# Substitutions in a minibinder against NAD-dependent methanol dehydrogenase

The target was NAD-dependent methanol dehydrogenase.

Target sequence: MTHFSLALPPRIAFGRTCSDAAPDACLVLGQRVLMLRSPSVSAAGRIGRALEEKGAELVAEDHRGEPTIHALRAALDRWRKAPPDVILAIGGGSVIDMGKALAALLPQPGPAEDHLEIVGAGRPLDAPPLPVIAVPTTAGTGAEATKNSVIGVPEAGRKVSLRDAGMIPARAFVDPALTDESPRNVTLASGLDAITQVIEPYLSARANLVTDALCRDAISRGIDALHWLMAEESAEARDTMAYVSLIGGIALTNAGLGAVHGLAGVVGGQTGLAHGAICGRLLVPVLRANEEALAVDRDTARIDFVARILADQFGVPKMGAFDAFQDWIDDQGLPYIPRPENSETVLGSWAEAAADASSMKANPVPLPRERLAAILSEASA

Starting binder sequence: PDEAFLKFLEKARQRFLERGGDEKEFERFAEEFIAAYEEMKRAGASESQLRKYKYFIRDFLNRR

Folding the sequences together gives this model.
């Protein structure tokens, strides 16, 4: 269908050292700056000093771990009476999601839960979010370009979205230098997340001409860049992976995701395993399931394209492409999803919960609960 | 031999040994890898082809 709309940050800067422009971008939006940061990111100190030198009223807060409804409520209590003019989020996807969620909820009168998908009513925001400037330090989630934040709700055993078009950052500064020399396990998990986020929007029932053009180019780039980074550190591969992560954020926002992400929210809420590791473990089982189901009575051109890219990358025939990718992922030592006690019953309940996830709705073909449970079993140790 | 390639091989050696690989076995593999890499360069291999050989080396060692 030719009808589509696009939502993306109004201003995106990409390139090494581009994050040096973040202080001036903040000050265009106001003097009161809340910086949310990962605890060990040296760029946050440099940017913070530049902000203070330029006269900003800066408060810096560390954010560790994935956002929870509890952390979000605590931050709302701290800031509601005297909110910042702008939130500057410098960190991985969790820090950026925390910044987007806080910016979205600070202007709202009611409880945070009301706006959450699944566990709340998903009620639209009553007032526009505060502006966010995003500076990612990982290449994985593409959170700098998305309209949602993933929030842990421990009481529900789920990770669910807060979602609104106004949550898209006003500026994204994608500086690949900030991802240099990331630990091997972080590189692998975040890279598989980025790859998943260009594959799933391409396969999505809501794919469009613009996201297709972006994803067709990004899928091969992401697979090769991660293969490269697992062989050796490379600034070129880091630049490419940061680009693919940004494209993944744009693509998922405008075309949706699929069953990998539909399952990953439930698994992440239940296990605490890193989001990218969950996606990496689910990706090939989901590709196989989608291929099988599509082959019954649907167009297979999109999944065939993905398979051909993988076949070329690993030097195998197309029919061996998913197996080769799975073998490669296994060889990298990606953690398995921890197998729960009473696994048959528990994996069935996770499959049932995943069936109603917002990301699942964009999957190119329905997958029955039994198939979802089998996927989870395949991805579990 | 190419100094950057030798740095690559040293990192690959460290990973191989961490995974329980035998040092003398790695030394035999390394002789083959160096000879092949230098022959590829002499034959005019592109930067992309040389990079993909490094993928082969890491994938090969990970299976051992």
């Amino acid at each position: 269908m030719t009808h589509f709309s696009l939502a993306l940050p109004p201003r995106i800067a990409f390139g090494r050292t581009c994050s040096d422009a973040a202080p001036d971008a903040c000050l265009v939006l106001g003097q009161r700056v809340l910086m949310l940061r990962s605890p060990s990111v040296s760029a946050a100190g440099r940017i913070g000093r530049a902000l203070e030198e330029k006269g900003a009223e800066l408060v810096a807060e560390d954010h560790r771990g994935e956002p929870t409804i509890h952390a979000l409520r605590a931050a709302l209590d701290r800031w509601r009476k005297a909110p910042p003019d702008v939130i500057l989020a410098i960190g991985g996807g969790s820090v950026i999601d925390m910044g987007k969620a806080l910016a979205a909820l600070l202007p709202q009168p009611g409880p945070a839960e009301d706006h959450l998908e699944i566990v709340g009513a998903g009620r639209p925001l009553d007032a526009p979010p505060l502006p966010v400037i995003a500076v990612p330090t990982t290449a994985g989630t593409g959170a700098e370009a998305t309209k949602n934040s993933v929030i842990g709700v421990p009481e529900a055993g789920r990770k669910v979205s807060l979602r609104d078009a106004g949550m898209i950052p006003a500026r994204a500064f994608v500086d690949p230098a900030l991802t240099d020399e990331s630990p091997r396990n972080v590189t692998l998990a975040s890279g598989l997340d980025a790859i998943t986020q260009v594959i799933e929007p391409y396969l999505s029932a809501r794919a469009n001409l613009v996201t297709d053009a972006l994803c067709r180019d990004a899928i091969s780039r992401g697979i090769d860049a991660l293969h490269w980074l697992m062989a050796e550190e490379s600034a070129e591969a880091r630049d490419t992976m940061a680009y693919v992560s940004l494209i993944g954020g744009i693509a998922l926002t405008n075309a949706g995701l699929g069953a990998v992400h539909g399952l990953a929210g439930v698994v992440g809420g239940q296990t605490g395993l890193a989001h990218g590791a969950i996606c990496g473990r689910l990706l090939v089982p989901v590709l196989r399931a989608n291929e099988e189901a599509l082959a019954v009575d649907r167009d297979t051109a999109r999944i065939d394209f993905v398979a051909r890219i993988l076949a070329d990358q690993f030097g195998v025939p197309k029919m061996g492409a998913f197996d080769a990718f799975q073998d490669w992922i296994d060889d990298q030592g990606l953690p398995y999803i921890p197998r729960p006690e009473n696994s048959e019953t528990v994996l069935g309940s996770w499959a049932e919960a995943a069936a109603d996830a917002s990301s699942m709705k964009a999957n190119p073909v329905p997958l029955p609960r039994e198939r979802l449970a089998a996927i989870l079993s395949e991805a579990s140790a | 031999p190419d100094e950057a390639f030798l740095k690559f091989l040293e990192k690959a050696r460290q990973r191989f040994l961490e995974r329980g690989g035998d040092e003398k076995e790695f030394e035999r593999f390394a002789e083959e890898f160096i000879a092949a890499y230098e022959e590829m360069k002499r034959a005019g291999a592109s930067e992309s082809q040389l990079r993909k050989y490094k993928y082969f080396i890491r994938d090969f060692l990970n299976r051992r």

All structures and binding outcomes were computed predictions, and none was checked by experiment.

## Y55→I and R58→W

The first design changed two residues in helix 3 of the binder. Y55 had lain against target D224, H227 and W228 and hydrogen-bonded to the side chain and backbone of D224. Binder R58 had rested on target A231 and hydrogen-bonded to the backbone of M230 and A231, close to the like charge of target R184.

The design ranked far worse than the start, which remained the working design. No reliable bound structure emerged. Isoleucine lacks the ring and hydroxyl of tyrosine, and tryptophan is bulky and rigid, so either substitution could have been responsible.

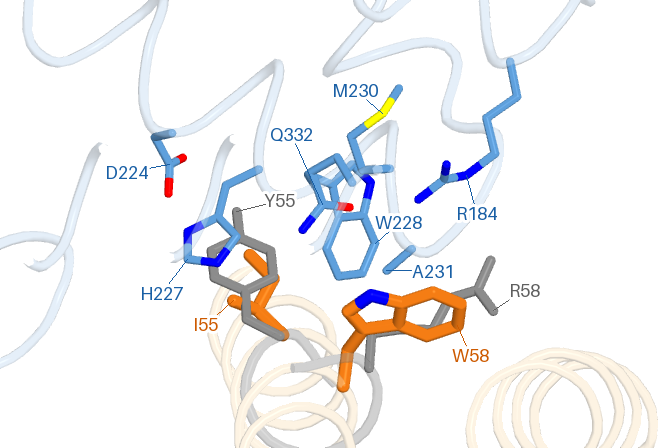
Y55→I and R58→W, with old side chains in gray, new ones in orange and target residues, including D224, H227, W228 and A231, in blue. Only one of the repeated predictions is pictured each time, with dashes for its possible hydrogen bonds; the text goes by what most predictions agree on, which may be fewer bonds.

## R51→Q

Binder R51, in helix 3, formed a salt bridge with target D224 and leaned on W228. Replacing it with glutamine was predicted to impair binding severely, and arginine was kept. The binder could not be placed with confidence. Glutamine is polar but shorter and neutral, which suggested that the site needed the charge or reach of arginine.

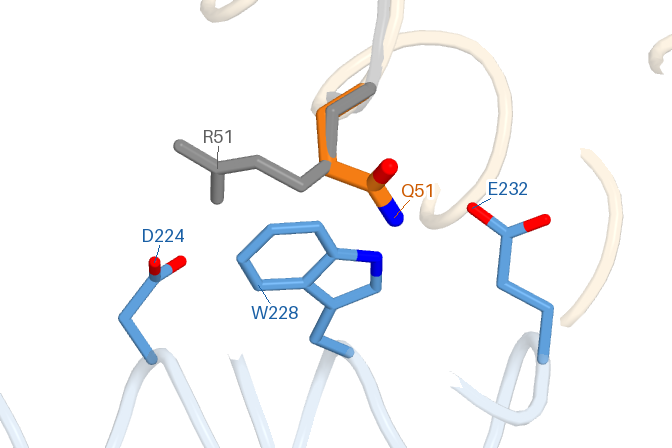
R51→Q, overlaid on the working design's pose, with target D224, W228 and E232.

## R15→A and D59→T

This design altered binder R15 in helix 1, which lay against target R184 despite their shared charge, and binder D59 in helix 3, which hydrogen-bonded to target H227 and W328.

The modelled interface deteriorated sharply, and neither substitution was retained. The binding geometry was left uncertain. Threonine may have been a poorer partner than a carboxylate for the target's ring NH groups, and alanine may have given up useful packing, but the effects could not be separated.

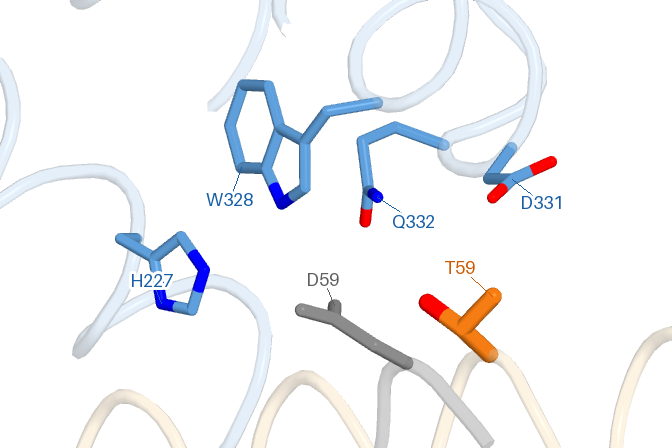
D59→T beside target H227, W328, D331 and Q332.

## F8→A and R19→H

Both substitutions fell in binder helix 1, where F8 packed against target E232 and R19 only grazed target D331. Together they ranked far worse than the working design and were dropped. No dependable pose was obtained. Removing the phenyl ring could have cost target contact or support within the binder's fold, although a contribution from the histidine could not be excluded.

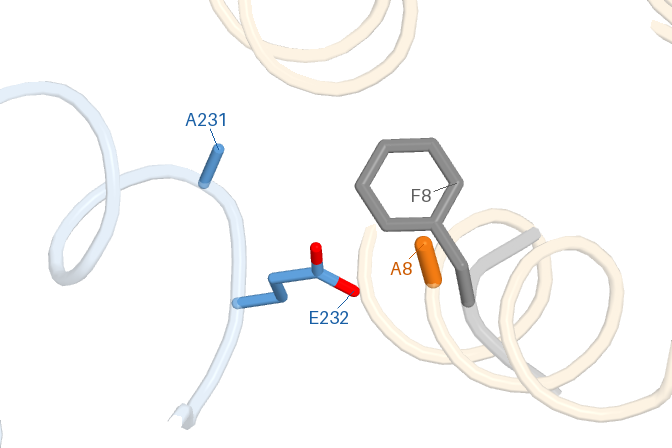
F8→A, superimposed on the working design's pose, near target A231 and E232.

## R19→P

Proline was next placed at binder position 19, near the end of helix 1, where arginine had made marginal contact with target D331. This design ranked better and became the working design.

P19 made no persistent contact with the target, so the contacts did not explain the gain. Proline usually disrupts helices, and it may have been tolerated here because it sat just before a pair of glycines.

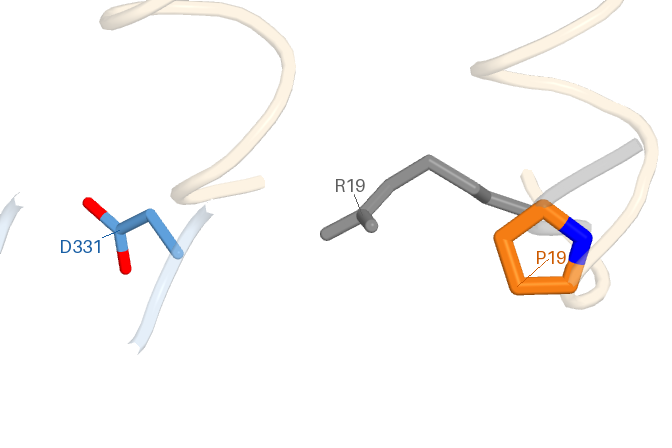
R19→P with target D331.

## R15→F

Phenylalanine replaced binder R15, which had packed against the positively charged target R184. A large loss of binding was predicted, and the working design kept R15. The variant had no well-defined position on the target. Any relief of charge repulsion was apparently outweighed, perhaps because a rigid ring could not reproduce the fit of a long, flexible, polar side chain.

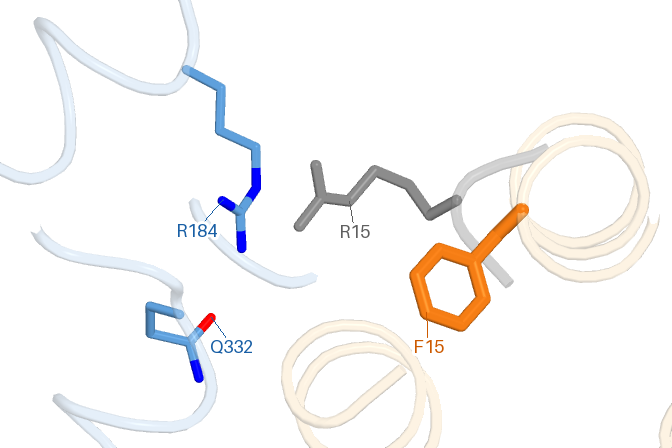
R15→F, laid over the working design's pose, with target R184 and Q332.

## Y55→K

Binder Y55, which hydrogen-bonded to target D224 and packed against D224, H227 and W228, was changed to lysine. The design ranked far worse and was set aside, with no trustworthy model of its complex. Lysine could in principle pair with target D224, but a positive charge seemed unable to stand in for a broad aromatic face tipped with a hydroxyl. The earlier design containing Y55→I was consistent with this reading.

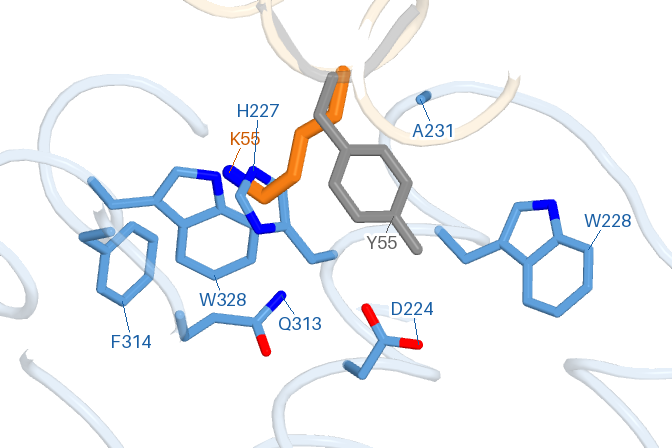
Y55→K, overlaid on the working design's pose, among target residues including D224, H227, W228 and W328.

## N62→L

Binder N62, late in helix 3, lightly touched target D331 and Q332. With leucine in its place the modelled interface deteriorated, though less steeply than with Y55→K, and asparagine stayed.

L62 brushed the same target residues, so the contacts offered no clear explanation. A hydrophobic side chain was plausibly a poorer neighbour for a carboxylate and an amide than asparagine had been.

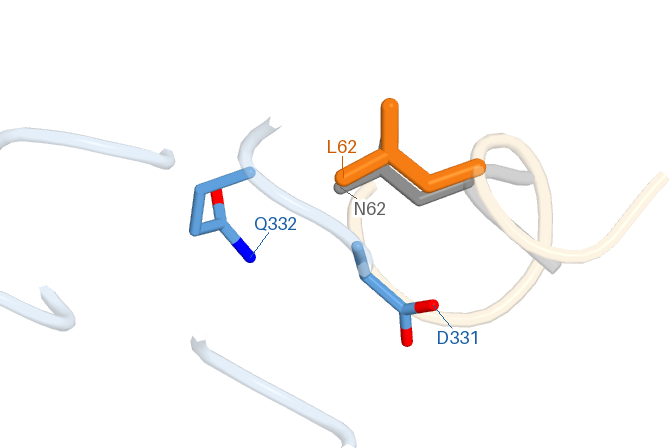
N62→L next to target D331 and Q332.

## R15→Y and R51→Y

Tyrosine replaced both binder R15, which lay against target R184, and binder R51, which paired with target D224 and rested on W228. The combination was predicted to impair binding greatly and was not carried forward. Its contacts could not be assigned reliably. Tyrosine could not preserve the salt bridge at position 51, and a ring at position 15 had already fared poorly, so both substitutions may have contributed.

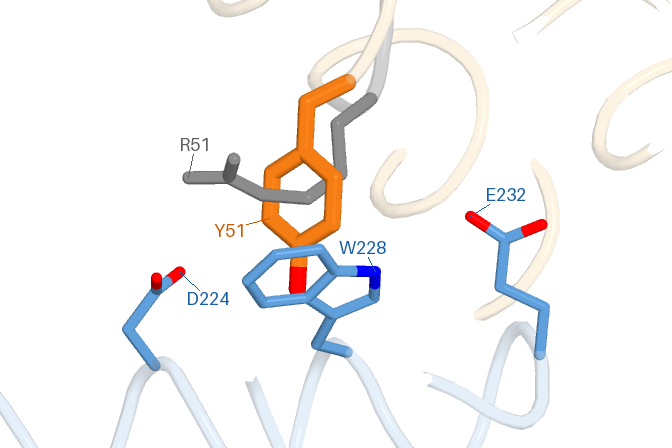
R51→Y, superimposed on the working design's pose, with target D224, W228 and E232.

## K54→H

In helix 3, binder K54 lay along target E232 and formed a salt bridge with it. The histidine variant ranked far worse, leaving the working design unchanged. The prediction did not settle on a bound arrangement. Histidine is shorter than lysine and mostly uncharged at neutral pH, so it probably could not sustain the ion pair.

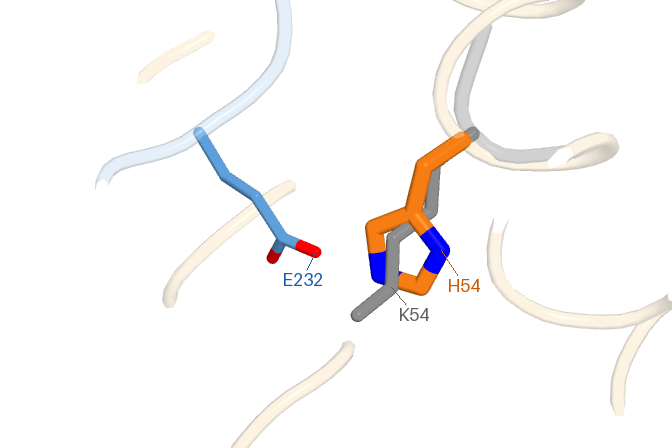
K54→H, laid over the working design's pose, beside target E232.

## R58→L

In the working design, binder R58 packed against target A231 without the backbone hydrogen bonds seen at the start. Substituting leucine made the modelled interface much worse, and the change was discarded. No credible pose was available to show why. Leucine's branched, nonpolar side chain may have fitted poorly beside the exposed backbone of target M230 and A231, to which it could offer no hydrogen bond.

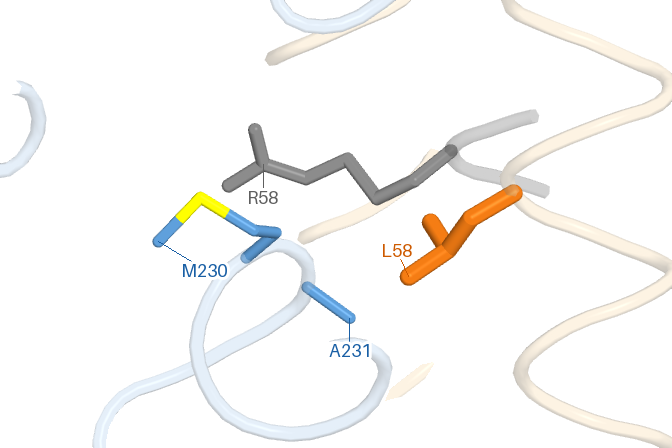
R58→L with target M230 and A231.

## R51→Y

Tyrosine was then introduced alone at binder position 51, where arginine engaged target D224 and W228. The design ranked far worse and was rejected, and its placement on the target was uncertain. R51→Y was therefore damaging even with binder R15 intact. Any aromatic packing against target W228 apparently could not make up for the missing charge opposite D224.

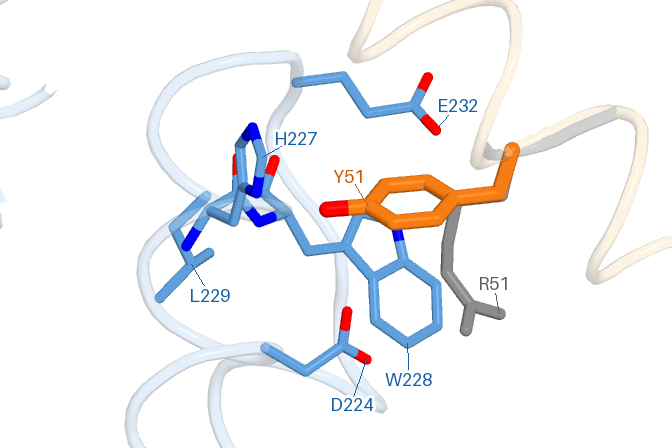
R51→Y, overlaid on the working design's pose, with target D224, H227, W228, L229 and E232.

## R58→S

Serine replaced binder R58, which rested on target A231. This substitution was predicted to improve binding greatly, and it joined P19 in the working design.

S58 kept the contact with target A231 and hydrogen-bonded to the backbone of M230. Hydrogen bonds also appeared elsewhere, from binder R15 to the backbone of target A231 and from binder N62 to target Q332. A small polar residue probably let helix 3 seat more closely while satisfying the target backbone, which neither leucine nor tryptophan was likely to allow. Removing a positive charge near target R184 may have helped, but could not be the whole reason, since leucine had removed it too.

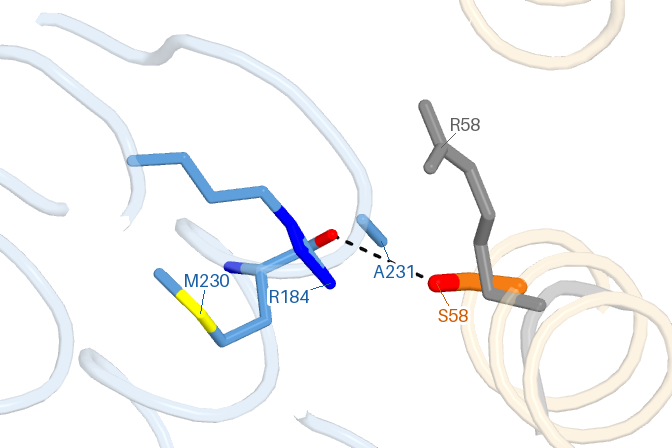
R58→S with target R184, M230 and A231.

## P19→R and R63→K

This design returned arginine to binder position 19, where proline had no lasting target contact, and put lysine in place of binder R63, a loop residue that skimmed target D331. It ranked better, and both substitutions passed into the working design.

R19 and K63 each made only glancing contact with target D331, which did not account for the improvement, and neither could be credited alone. Because R19→P had also ranked better in an earlier background, position 19 showed no consistent preference.

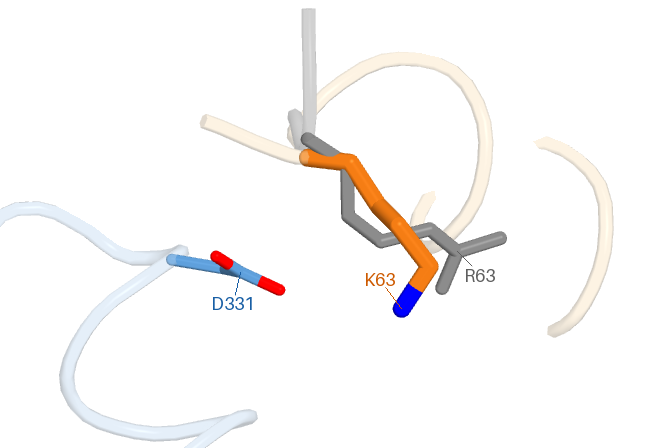
R63→K near target D331.

## K54→Y

Binder K54, still packed against target E232 and salt-bridged to it, was changed to tyrosine. The modelled interface deteriorated markedly, so lysine was retained.

Y54 still lay against target E232, but the salt bridge was gone, and binder F8 lost its own packing on that residue. Taken with K54→H, this suggested that contact alone was insufficient and that the glutamate favored a flexible, positively charged partner.

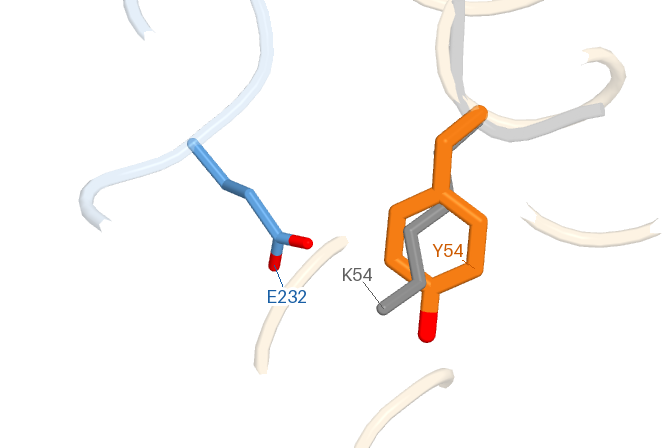
K54→Y beside target E232.

## R51→F

Phenylalanine replaced binder R51, the partner of target D224 and W228. The design ranked far worse than the working design and was not adopted. No convincing bound structure was found. Glutamine, tyrosine and phenylalanine differ widely in shape and polarity, but all lack a positive charge, so loss of the salt bridge was the simplest common explanation.

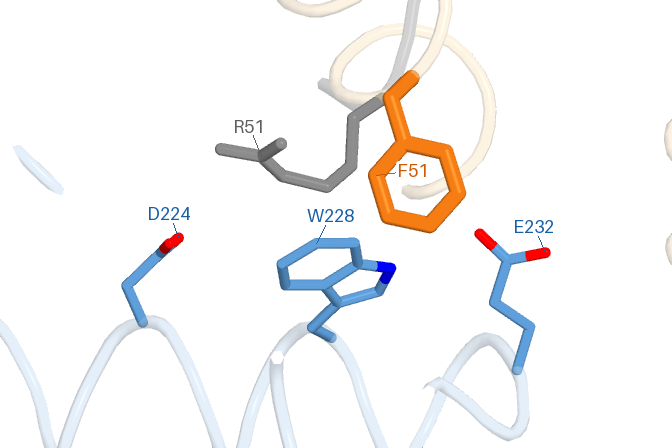
R51→F, superimposed on the working design's pose, with target D224, W228 and E232.

## The design carrying R58→S and R63→K

The best design overall had this sequence: PDEAFLKFLEKARQRFLERGGDEKEFERFAEEFIAAYEEMKRAGASESQLRKYKYFISDFLNKR

It differed from the start by R58→S and R63→K, position 19 having returned to arginine. It ranked far better than the start, and its interface was predicted with confidence. The hydrogen bonds from binder S58 and N62 persisted, whereas the one from binder R15 to target A231 was no longer seen.

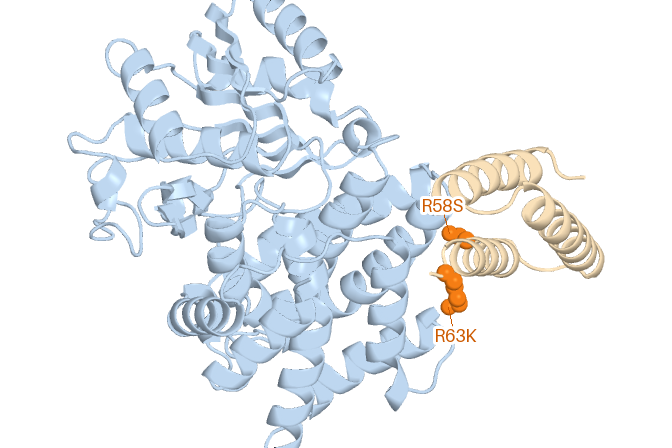
The whole final complex, with the target in pale blue, the binder in pale orange and the side chains from R58→S and R63→K as orange spheres.

The predictions favored a binder whose helix 3 carried most of the interface, with long, positively charged side chains facing the target's acids: R51 against D224 and K54 against E232. Binder Y55 supplied a ring for target H227 and W228 and a hydroxyl for D224. At position 58, a small hydrogen-bonding residue best suited the backbone around target M230 and A231, and serine gave the only large gain.

Polar residues completed this face, with binder D59 bonding to target H227 and W328, and binder N62 to target Q332. From helix 1, F8 packed against target A231 and E232, and R15 against target R184. The case for F8 and D59 was less direct, because each was changed only alongside another residue.

The predictions disfavored neutral replacements at binder positions 51 and 54, loss of the tyrosine at 55, an aromatic ring at 15, and sizeable hydrophobic side chains at 58 or 62. On this surface, they consistently favored matched charges and well-placed hydrogen bonds over added hydrophobic bulk.